The target is a toxin from Piscirickettsiaceae: MREIVLTKEAENDLEKIARYTIENFGLVQAEKYYFGLSNAFDTLAQYPDLGLNCTSLKPDLSRFVYQYHTIYFTSDLCCLKVYRVLSQKQDPLRQFSE

The starting antibody Fv, with its heavy chain (HC) and light chain (LC) each numbered sequentially: VH: EVQLLESGGGVVQPGGSLRLSCAASGFIFIFYGMNWVRQAPGRGLEWVSAISQANNAKYYADSVKGRFTISRDNSKNTLYLQMNSLRAEDTAVYYCAKMDPVPYSDDYYITIEYWGQGTLVTVSS VL: DIVMTQSPLSLPVTPGEPASISCRSSQSLLDSDGVNYLDWYLQKPGQSPQLLIYLASNRASGVPDRFSGSGSGTDFTLKISRVEAEDVGVYYCMQDLEYPYTFGQGTRLEIK

Folding the sequences together gives this model.
Amino acid sequence: MREIVLTKEAENDLEKIARYTIENFGLVQAEKYYFGLSNAFDTLAQYPDLGLNCTSLKPDLSRFVYQYHTIYFTSDLCCLKVYRVLSQKQDPLRQFSE
Amino acid sequence: EVQLLESGGGVVQPGGSLRLSCAASGFIFIFYGMNWVRQAPGRGLEWVSAISQANNAKYYADSVKGRFTISRDNSKNTLYLQMNSLRAEDTAVYYCAKMDPVPYSDDYYITIEYWGQGTLVTVSS
Amino acid sequence: DIVMTQSPLSLPVTPGEPASISCRSSQSLLDSDGVNYLDWYLQKPGQSPQLLIYLASNRASGVPDRFSGSGSGTDFTLKISRVEAEDVGVYYCMQDLEYPYTFGQGTRLEIK
């Protein structure tokens, strides 16, 4: 299984998700959602081809939808690199066009 | 109130092993990344290892990669550092440090904000 | 790895006078989100490090307004407008843009 690597932006995204889910759904649901999201990372580290190609945003970029969020990542033999974890209401073109 | 209490430091011979613990309280442990930072006597700070929220990712400085293993027990609110194949240059005070959200431009970012008191590891013959 | 270089390494200061510490990185710390991932820490004698400035220019909670940070990209500065006796210690810059996180060598501020 590949090592998982998060960009600084992805770490910041996860903090925002935790805060949002706590504020809107409470601690029990936030913890459950967060564990589910963590398991999605493990799944992608083992099976990165489950992601859909989105190289129009960035070379070799893939995406995977987990409930209300999309995980944007690249993979190679050693590593799964998570670039962003964006809500489905966010515009990925703005997040990657810079 | 955030509290980080390191333990498990001591004197060990070169090639030996030691496990550091950091007991955390005052926050919801699973939501935050945790770090180990060390400081050799009379020297500057050196980042050693990090573990992301929940247990999603682990990172190591090149000087410790393959010898040290970071882990966390989210049910016990405890961070660990398993140190194997210890060398004299690993002699340091080891700090447990918590990632914390900081506000900037209507958004939140993560940085290291809270530090424990440190635990001393001495590697000598 | 991103190398962080501080100057000066030793900074004797008369109380009430200003102090300035420089930090340079081997790579830009300005990310695509427009944020500089550069923090400043103070380690007072016998204490653990404490956060002073985050993201180049923002004072952490409880930090006096005589401390200010500035800079962008590869060049950053910490300023103390009027040094007080309690400001004695070692100041570190740190980048947390990418792993491994790296610190500058430290600047020892002393009262002369």
């Amino acid at each position: 299984m590949r090592e998982i690597v998060l960009t600084k932006e992805a770490e910041n995204d996860l903090e925002k998700i935790a805060r949002y889910t706590i504020e809107n759904f409470g601690l029990v649901q936030a913890e459950k959602y967060y564990f589910g999201l963590s398991n999605a990372f493990d799944t992608l580290a083992q099976y990165p081809d489950l992601g859909l190609n989105c190289t129009s945003l960035k070379p070799d970029l893939s995406r995977f939808v987990y409930q209300y969020h999309t995980i944007y990542f690249t993979s190679d033999l050693c590593c799964l690199k998570v670039y962003r974890v964006l809500s489905q209401k966010q515009d990925p073109l703005r997040q990657f066009s810079e | 109130e955030v509290q980080l209490l390191e333990s498990g430091g001591g004197v060990v011979q070169p090639g030996g092993s030691l496990r550091l613990s950091c007991a955390a309280s005052g926050f919801i442990f699973i939501f935050y990344g945790m770090n180990w930072v060390r400081q050799a006597p009379g020297r500057g700070l050196e980042w050693v290892s990090a573990i992301s929220q929940a247990n999603n990712a682990k990172y190591y400085a090149d000087s410790v990669k393959g010898r040290f293993t970071i882990s966390r027990d989210n049910s016990k609110n405890t961070l660990y550092l398993q140190m194997n194949s210890l060398r004299a240059e690993d002699t340091a005070v080891y700090y447990c440090a918590k990632m914390d959200p900081v506000p900037y431009s209507d958004d939140y970012y993560i940085t290291i904000e809270y530090w424990g008191q440190g635990t001393l590891v001495t590697v000598s013959s | 790895d991103i190398v962080m270089t501080q100057s000066p390494l030793s900074l004797p200061v008369t109380p009430g006078e200003p102090a300035s510490i420089s930090c340079r990185s081997s790579q830009s710390l300005l990310d695509s989100d427009g944020v500089n991932y550069l923090d400043w820490y103070l380690q007072k004698p016998g204490q653990s490090p404490q956060l002073l400035i985050y993201l180049a220019s923002n004072r952490a909670s409880g930090v006096p307004d005589r401390f200010s940070g500035s800079g962008s990209g590869t060049d950053f500065t910490l300023k103390i407008s009027r040094v007080e006796a309690e400001d004695v210690g070692v100041y570190y810059c740190m980048q947390d843009l990418e792993y491994p996180y790296t610190f500058g060598q430290g600047t020892r501020l002393e009262i002369k």

Every structure and binding outcome described here is a computational prediction, not a measurement.

Q: HC Ser52, in CDR-H2, only grazes target Leu6. What does HC Ser52Arg do?

A: It scores below the starting design, which remains the running best. The complex cannot be placed reliably, so any new contacts are unknown. Arginine may be too large for the space around the serine.

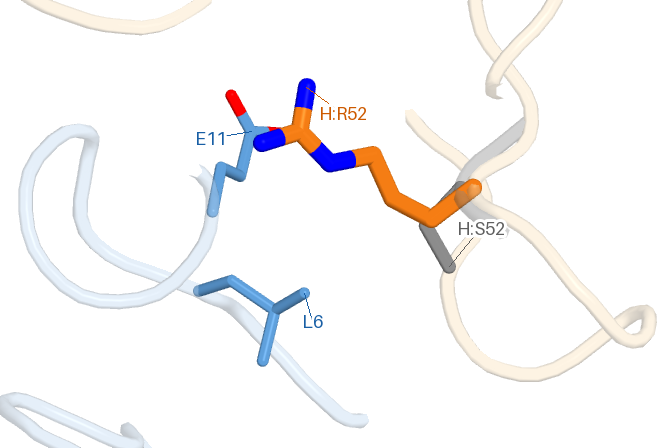
HC Ser52Arg laid onto the earlier pose near target Leu6 and Glu11, with the old side chain gray, the new one orange and the target blue. Dashes in these pictures mark polar contacts in a single prediction; the text goes by what most predictions agree on, which may be fewer bonds.

Q: HC Ile28 touches target Leu27, while HC Gln53 hydrogen-bonds to the target's Glu11 backbone and touches its Leu14 and Tyr34. HC Tyr59 meets target Val5 and hydrogen-bonds to the Leu6 backbone, and LC Tyr99 hydrogen-bonds to target Glu11. What comes of combining HC Ile28Tyr, HC Gln53Lys, HC Tyr59Phe and LC Tyr99Glu?

A: Predicted affinity decreases, and the set is dropped. No trustworthy pose emerges, and no single mutation can be blamed. Losing a hydroxyl at HC 59 and putting an acid near target Glu11 are both plausible costs.

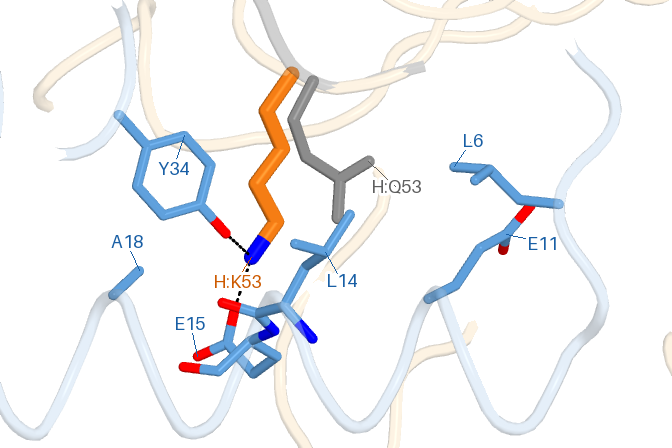
HC Gln53Lys among target Glu11, Leu14, Glu15 and Tyr34.

Q: HC Ile30, in CDR-H1, rests against target Phe35. How does HC Ile30Tyr fare?

A: Predicted binding is improved, and this design becomes the running best. The tyrosine reaches both Tyr34 and Phe35 of the target, and HC Asn56 gains a hydrogen bond to target Asp42. A broad ring probably covers this aromatic stretch of helix better than isoleucine does.

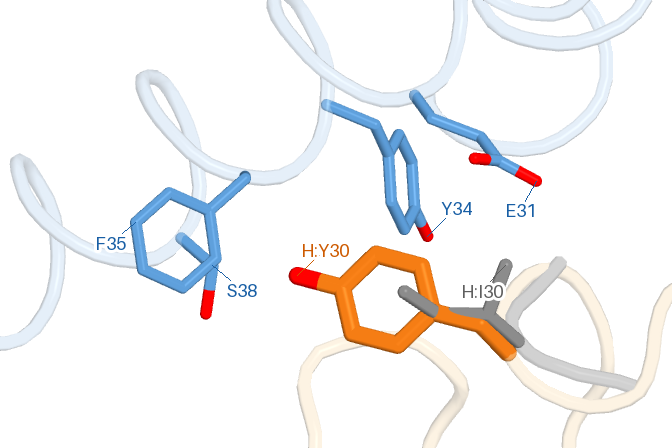
HC Ile30Tyr beside target Tyr34 and Phe35.

Q: HC Asn56, in CDR-H2, now hydrogen-bonds to target Asp42. What follows from HC Asn56Phe?

A: Predicted affinity increases, and the mutation is kept. The ring lies among target Leu14, Tyr34, Leu37, Ser38 and Phe41. Burying this largely hydrophobic patch seems to outweigh the losses, which include the hydrogen bond and the contact between HC Tyr30 and target Phe35.

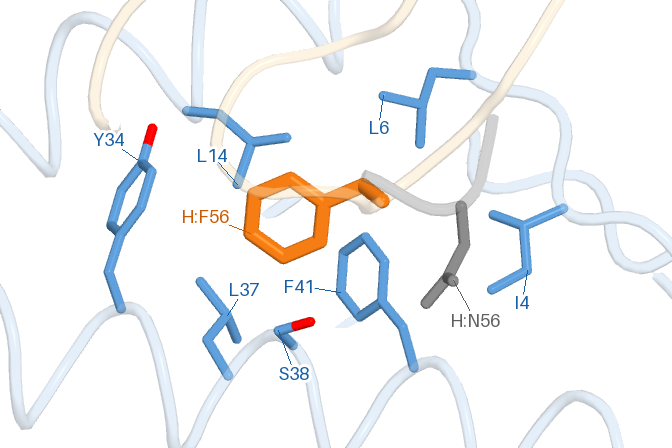
HC Asn56Phe with target Leu14, Tyr34, Leu37, Ser38 and Phe41.

Q: HC Ile28, in CDR-H1, leans on target Leu27. What is the effect of HC Ile28Leu?

A: The design scores above the running best and replaces it. Leucine touches the same target residue, so the contacts do not explain the gain, though its different branching may fit more comfortably.

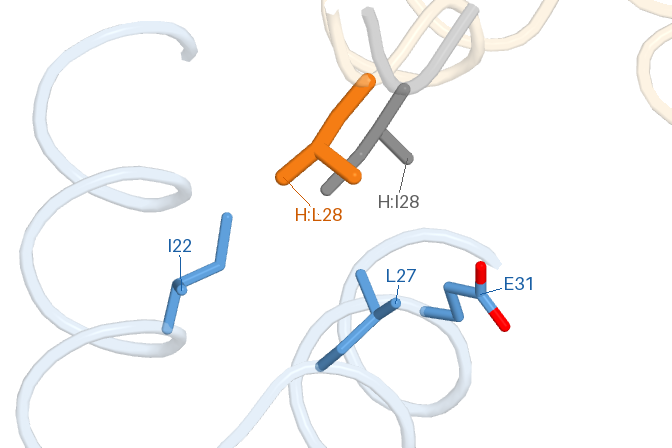
HC Ile28Leu near target Ile22, Leu27 and Glu31.

Q: HC Gly33, in CDR-H1, has no stable target contact. In CDR-H3, HC Met99 grazes target Lys8 and HC Tyr109 touches target Asn12. HC Ile110 lies against target Glu11 and Glu15, its backbone hydrogen-bonding to Lys8 and Asn12. How do HC Gly33Val, HC Met99Lys, HC Tyr109Phe and HC Ile110Leu perform together?

A: The combination is predicted to be helpful, and all four carry forward. HC Val33 touches target Glu11, HC Lys99 forms a salt bridge with it, and HC Leu110 sits against target Glu11, Asn12 and Glu15. HC Phe109 only brushes target Asn12, LC Tyr37 loses its hydrogen bond to that residue, and HC Tyr108 leaves target Arg19. The new charge pair is a plausible contributor, but this design alone cannot assign credit.

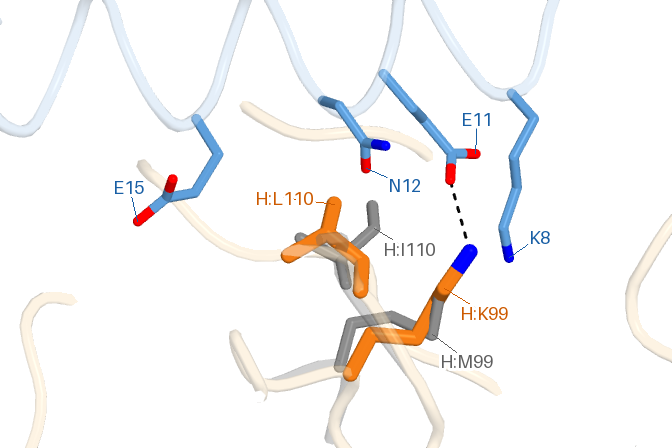
HC Ile110Leu and HC Met99Lys with target Lys8, Glu11, Asn12 and Glu15.

Q: HC Pro101, in CDR-H3, sits against target Glu15. What happens with HC Pro101Tyr?

A: Predicted affinity is lower, so proline stays. Tyrosine keeps the contact and adds a hydrogen bond to target Glu15, but HC Leu110 loses touch with target Asn12. Proline's rigid backbone may support a loop shape worth more than the added bond.

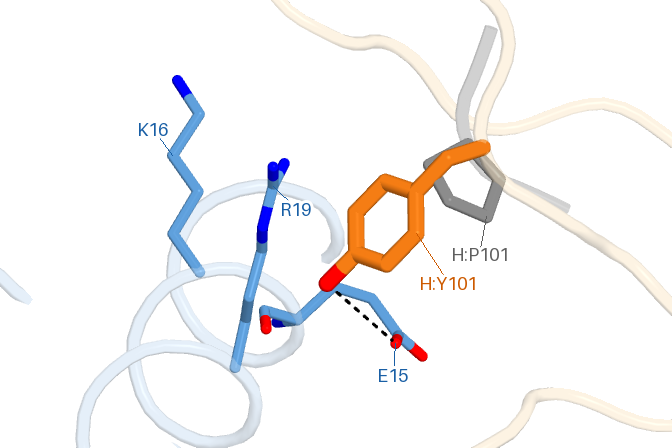
HC Pro101Tyr near target Glu15, Lys16 and Arg19.

Q: HC Lys99 forms a salt bridge with target Glu11. How does HC Lys99Ser compare?

A: It scores far below the running best and is discarded. Serine makes no lasting target contact, and HC Leu110 parts from target Asn12. HC Tyr108 regains target Arg19 and LC Tyr101 hydrogen-bonds to target Lys8, but these apparently cannot replace the charge pair.

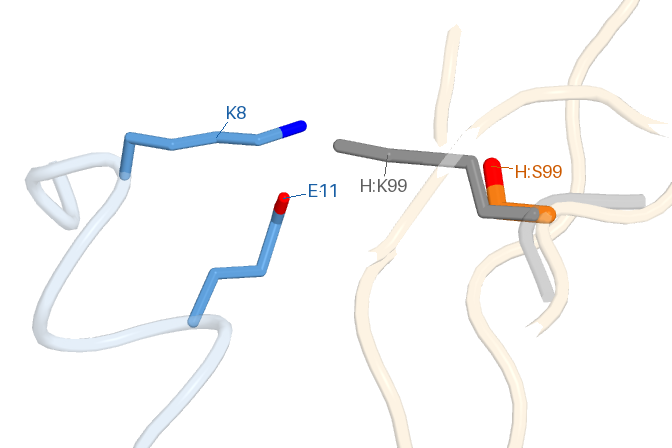
HC Lys99Ser with target Lys8 and Glu11.

Q: HC Phe56 contacts target Leu14, Tyr34, Leu37, Ser38 and Phe41. What does the reversion HC Phe56Asn bring?

A: Predicted binding is greatly reduced, and phenylalanine is retained. Asparagine hydrogen-bonds to target Ser38 and touches Phe41 but leaves the rest of the patch, while HC Tyr30 loses contact with target Glu31. This suggests that hydrophobic coverage matters more here than polar bonding.

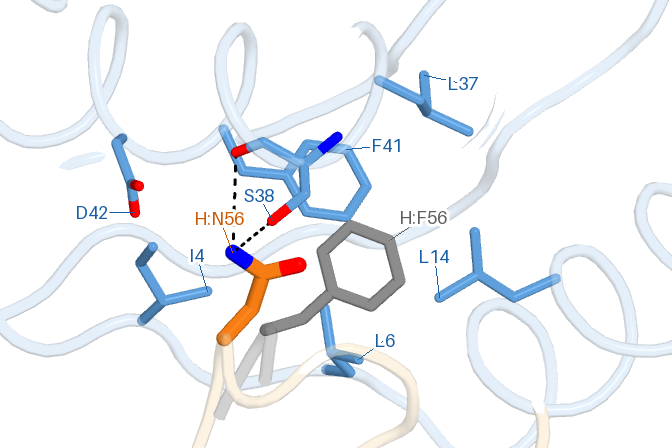
HC Phe56Asn among target Leu14, Leu37, Ser38 and Phe41.

Q: LC Tyr37, in CDR-L1, lies against target Lys8. How does LC Tyr37Pro fare?

A: Predicted binding is essentially unchanged, and the running best keeps tyrosine. Proline also touches target Lys8, so this contact does not seem to require an aromatic ring.

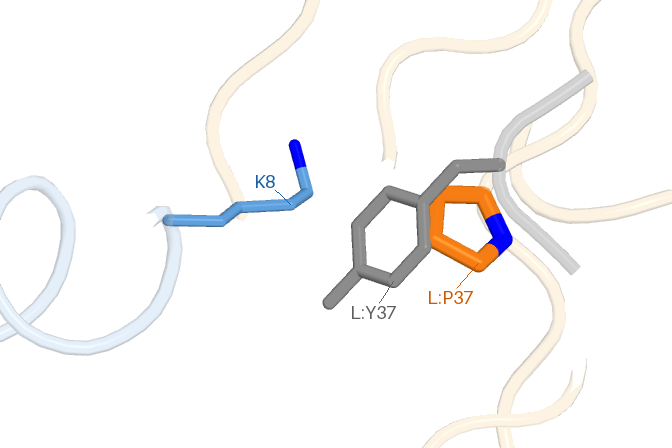
LC Tyr37Pro beside target Lys8.

Q: LC Asp96, in CDR-L3, hydrogen-bonds through its backbone to target Lys8. What comes of LC Asp96Glu?

A: The mutation is predicted to be harmless but brings no gain, and it is not adopted. Glutamate only skims target Lys8. Either the hydrogen bond contributes little or the retained negative charge is enough.

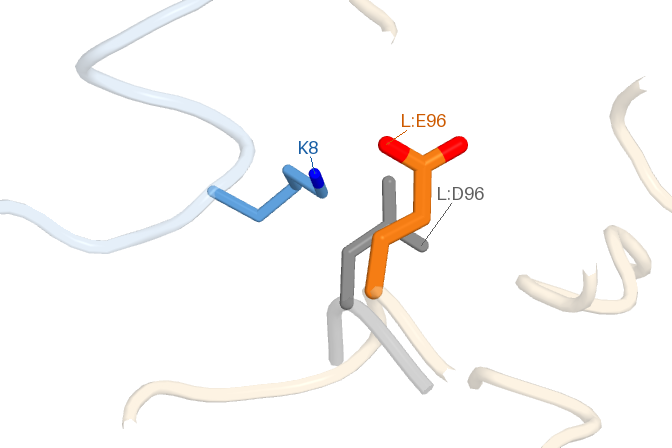
LC Asp96Glu beside target Lys8.

Q: HC Lys99 pairs with target Glu11. What is the effect of HC Lys99Arg?

A: Predicted affinity decreases, so lysine stays. Arginine also forms the salt bridge, leaving the drop unexplained by contacts. Its broad guanidinium group may fit less well than lysine's compact amine.

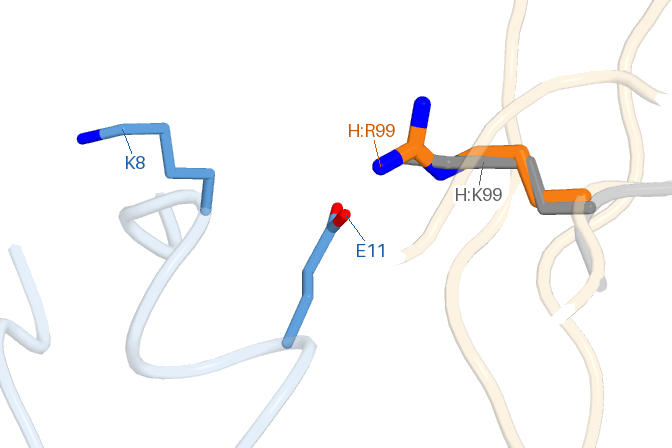
HC Lys99Arg with target Lys8 and Glu11.

Q: LC Tyr99, in CDR-L3, hydrogen-bonds to target Glu11. What does LC Tyr99Arg do?

A: Predicted affinity is higher, making this design the running best. Arginine forms a salt bridge with target Glu11 and a hydrogen bond to the backbone of target Leu6. Its reach and several donor groups probably let it serve both the acid and the nearby strand.

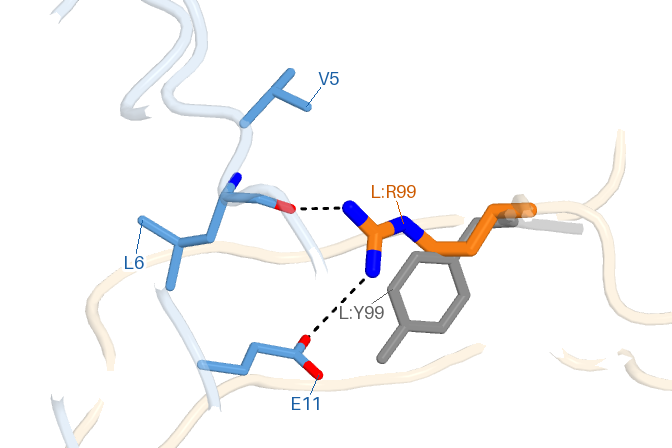
LC Tyr99Arg near target Val5, Leu6 and Glu11.

Q: HC Leu28 touches target Leu27, HC Lys99 pairs with target Glu11, HC Pro103 in CDR-H3 has no stable contact, and HC Phe109 brushes target Asn12. What results from HC Leu28Ile, HC Lys99Met, HC Pro103Glu and HC Phe109Tyr together?

A: The set is predicted to be very harmful and is rejected. Contacts at HC 28, 103 and 109 stay as they were, but HC Met99 only grazes target Lys8, and both it and HC Val33 lose target Glu11. Target Lys8 trades a salt bridge with LC Asp31 for one with LC Asp96 and gains a bond to the HC Leu110 backbone. Removing the lysine is a likely cost, given the serine result, but the other mutations may contribute.

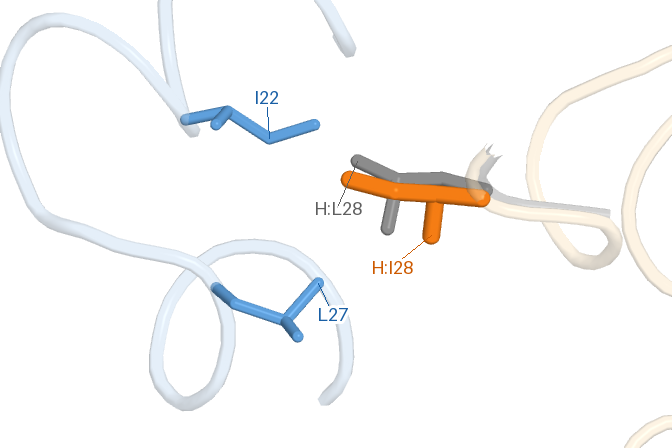
HC Leu28Ile near target Ile22 and Leu27.

Q: HC Pro101 still rests on target Glu15. How does HC Pro101Tyr fare with LC Arg99 now present?

A: Predicted affinity is much lower, and proline is kept. Tyrosine again touches and hydrogen-bonds to target Glu15, this time with no contact lost elsewhere. The contacts do not account for the drop, although both attempts are consistent with the loop depending on proline's shape.

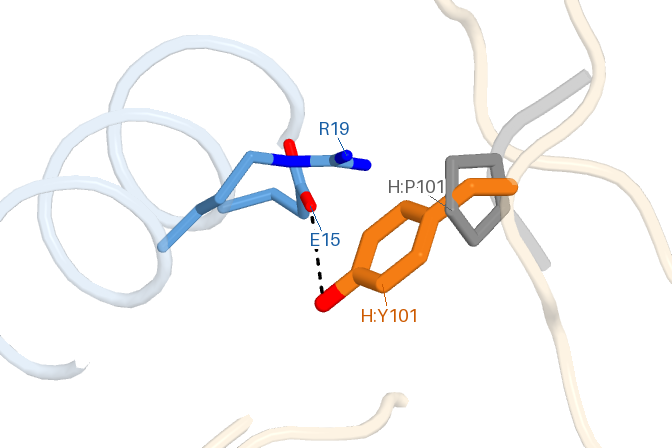
HC Pro101Tyr with target Glu15 and Arg19.

Q: HC Leu110 lies along target Glu11, Asn12 and Glu15. What follows from HC Leu110Phe?

A: Predicted binding is reduced, and leucine remains. Phenylalanine keeps target Asn12 and Glu15 but loses Glu11, and HC Pro101 comes away from target Glu15. The ring may be too bulky to let the loop settle against the helix.

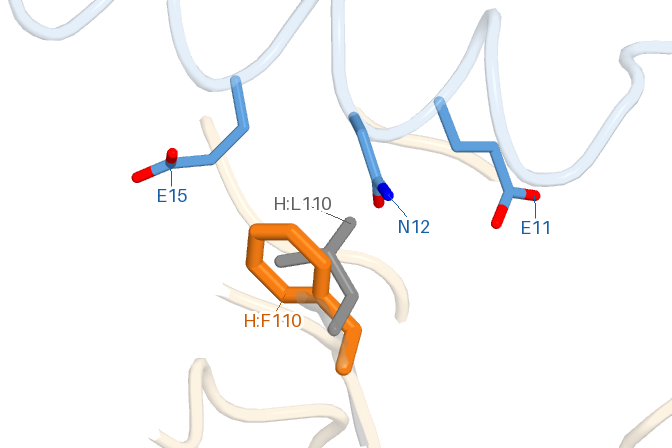
HC Leu110Phe with target Glu11, Asn12 and Glu15.

Q: HC Tyr30 now touches target Glu31 and Tyr34. What happens with HC Tyr30Arg?

A: The design scores about level with the running best, so tyrosine stays. Arginine lies against target Glu31 and forms a salt bridge with it, but gives up Tyr34. The charge pair and the aromatic contact appear to be of similar value.

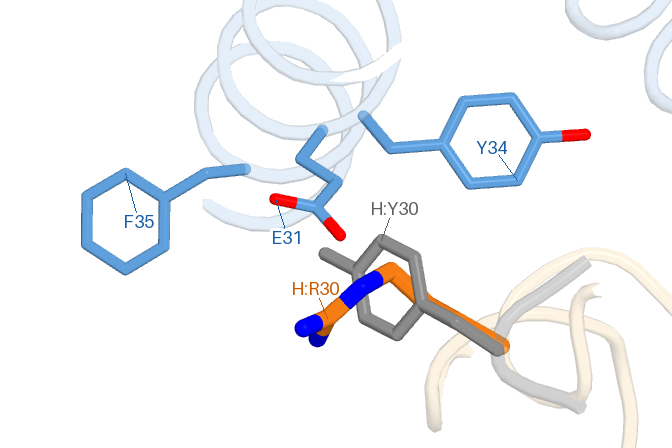
HC Tyr30Arg near target Glu31, Tyr34 and Phe35.

The best design overall is the one produced by adding LC Tyr99Arg: VH: EVQLLESGGGVVQPGGSLRLSCAASGFLFYFYVMNWVRQAPGRGLEWVSAISQANFAKYYADSVKGRFTISRDNSKNTLYLQMNSLRAEDTAVYYCAKKDPVPYSDDYFLTIEYWGQGTLVTVSS VL: DIVMTQSPLSLPVTPGEPASISCRSSQSLLDSDGVNYLDWYLQKPGQSPQLLIYLASNRASGVPDRFSGSGSGTDFTLKISRVEAEDVGVYYCMQDLERPYTFGQGTRLEIK

It also carries Ile28Leu, Ile30Tyr, Gly33Val, Asn56Phe, Met99Lys, Tyr109Phe and Ile110Leu in the HC. Its predicted affinity is far higher than that of the starting design, and its interface is modelled with confidence.

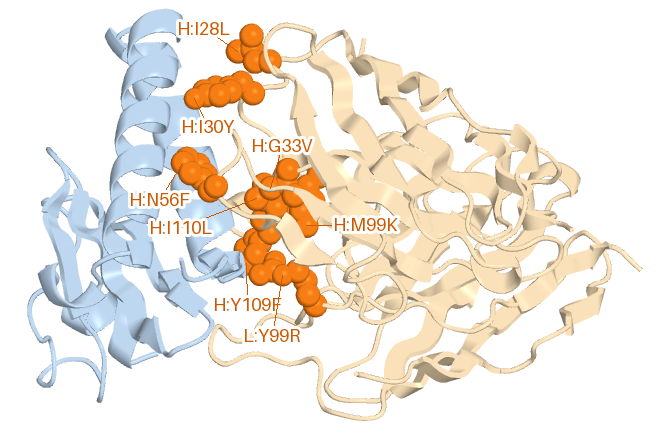
The whole final complex, with the target pale blue, the binder pale orange and the side chains that differ from the start as orange spheres.

Against this target, the predictions favor two main features. One is positive charge around target Glu11, from lysine at HC 99 and arginine at LC 99. The other is a hydrophobic ring at HC 56, where phenylalanine covers target Leu6, Leu14, Tyr34, Leu37, Ser38 and Phe41.

Around these, they favor leucine at HC 28 against target Leu27, tyrosine or arginine at HC 30, and HC Pro101 and HC Leu110 along the helix bearing target Glu15. HC Phe31 also makes broad contact and HC Asp107 pairs with target Lys16, though neither is varied here. HC Gln53 and HC Tyr59 hydrogen-bond to the target's backbone but are never tested alone. LC 37 and LC 96 each tolerate the one substitution tried.

The predictions disfavor arginine at HC 52, asparagine at HC 56, aromatic rings at HC 101 or HC 110, and replacing HC Lys99, even with arginine. An added hydrogen bond appears to be a poor trade when it costs hydrophobic coverage or loop fit.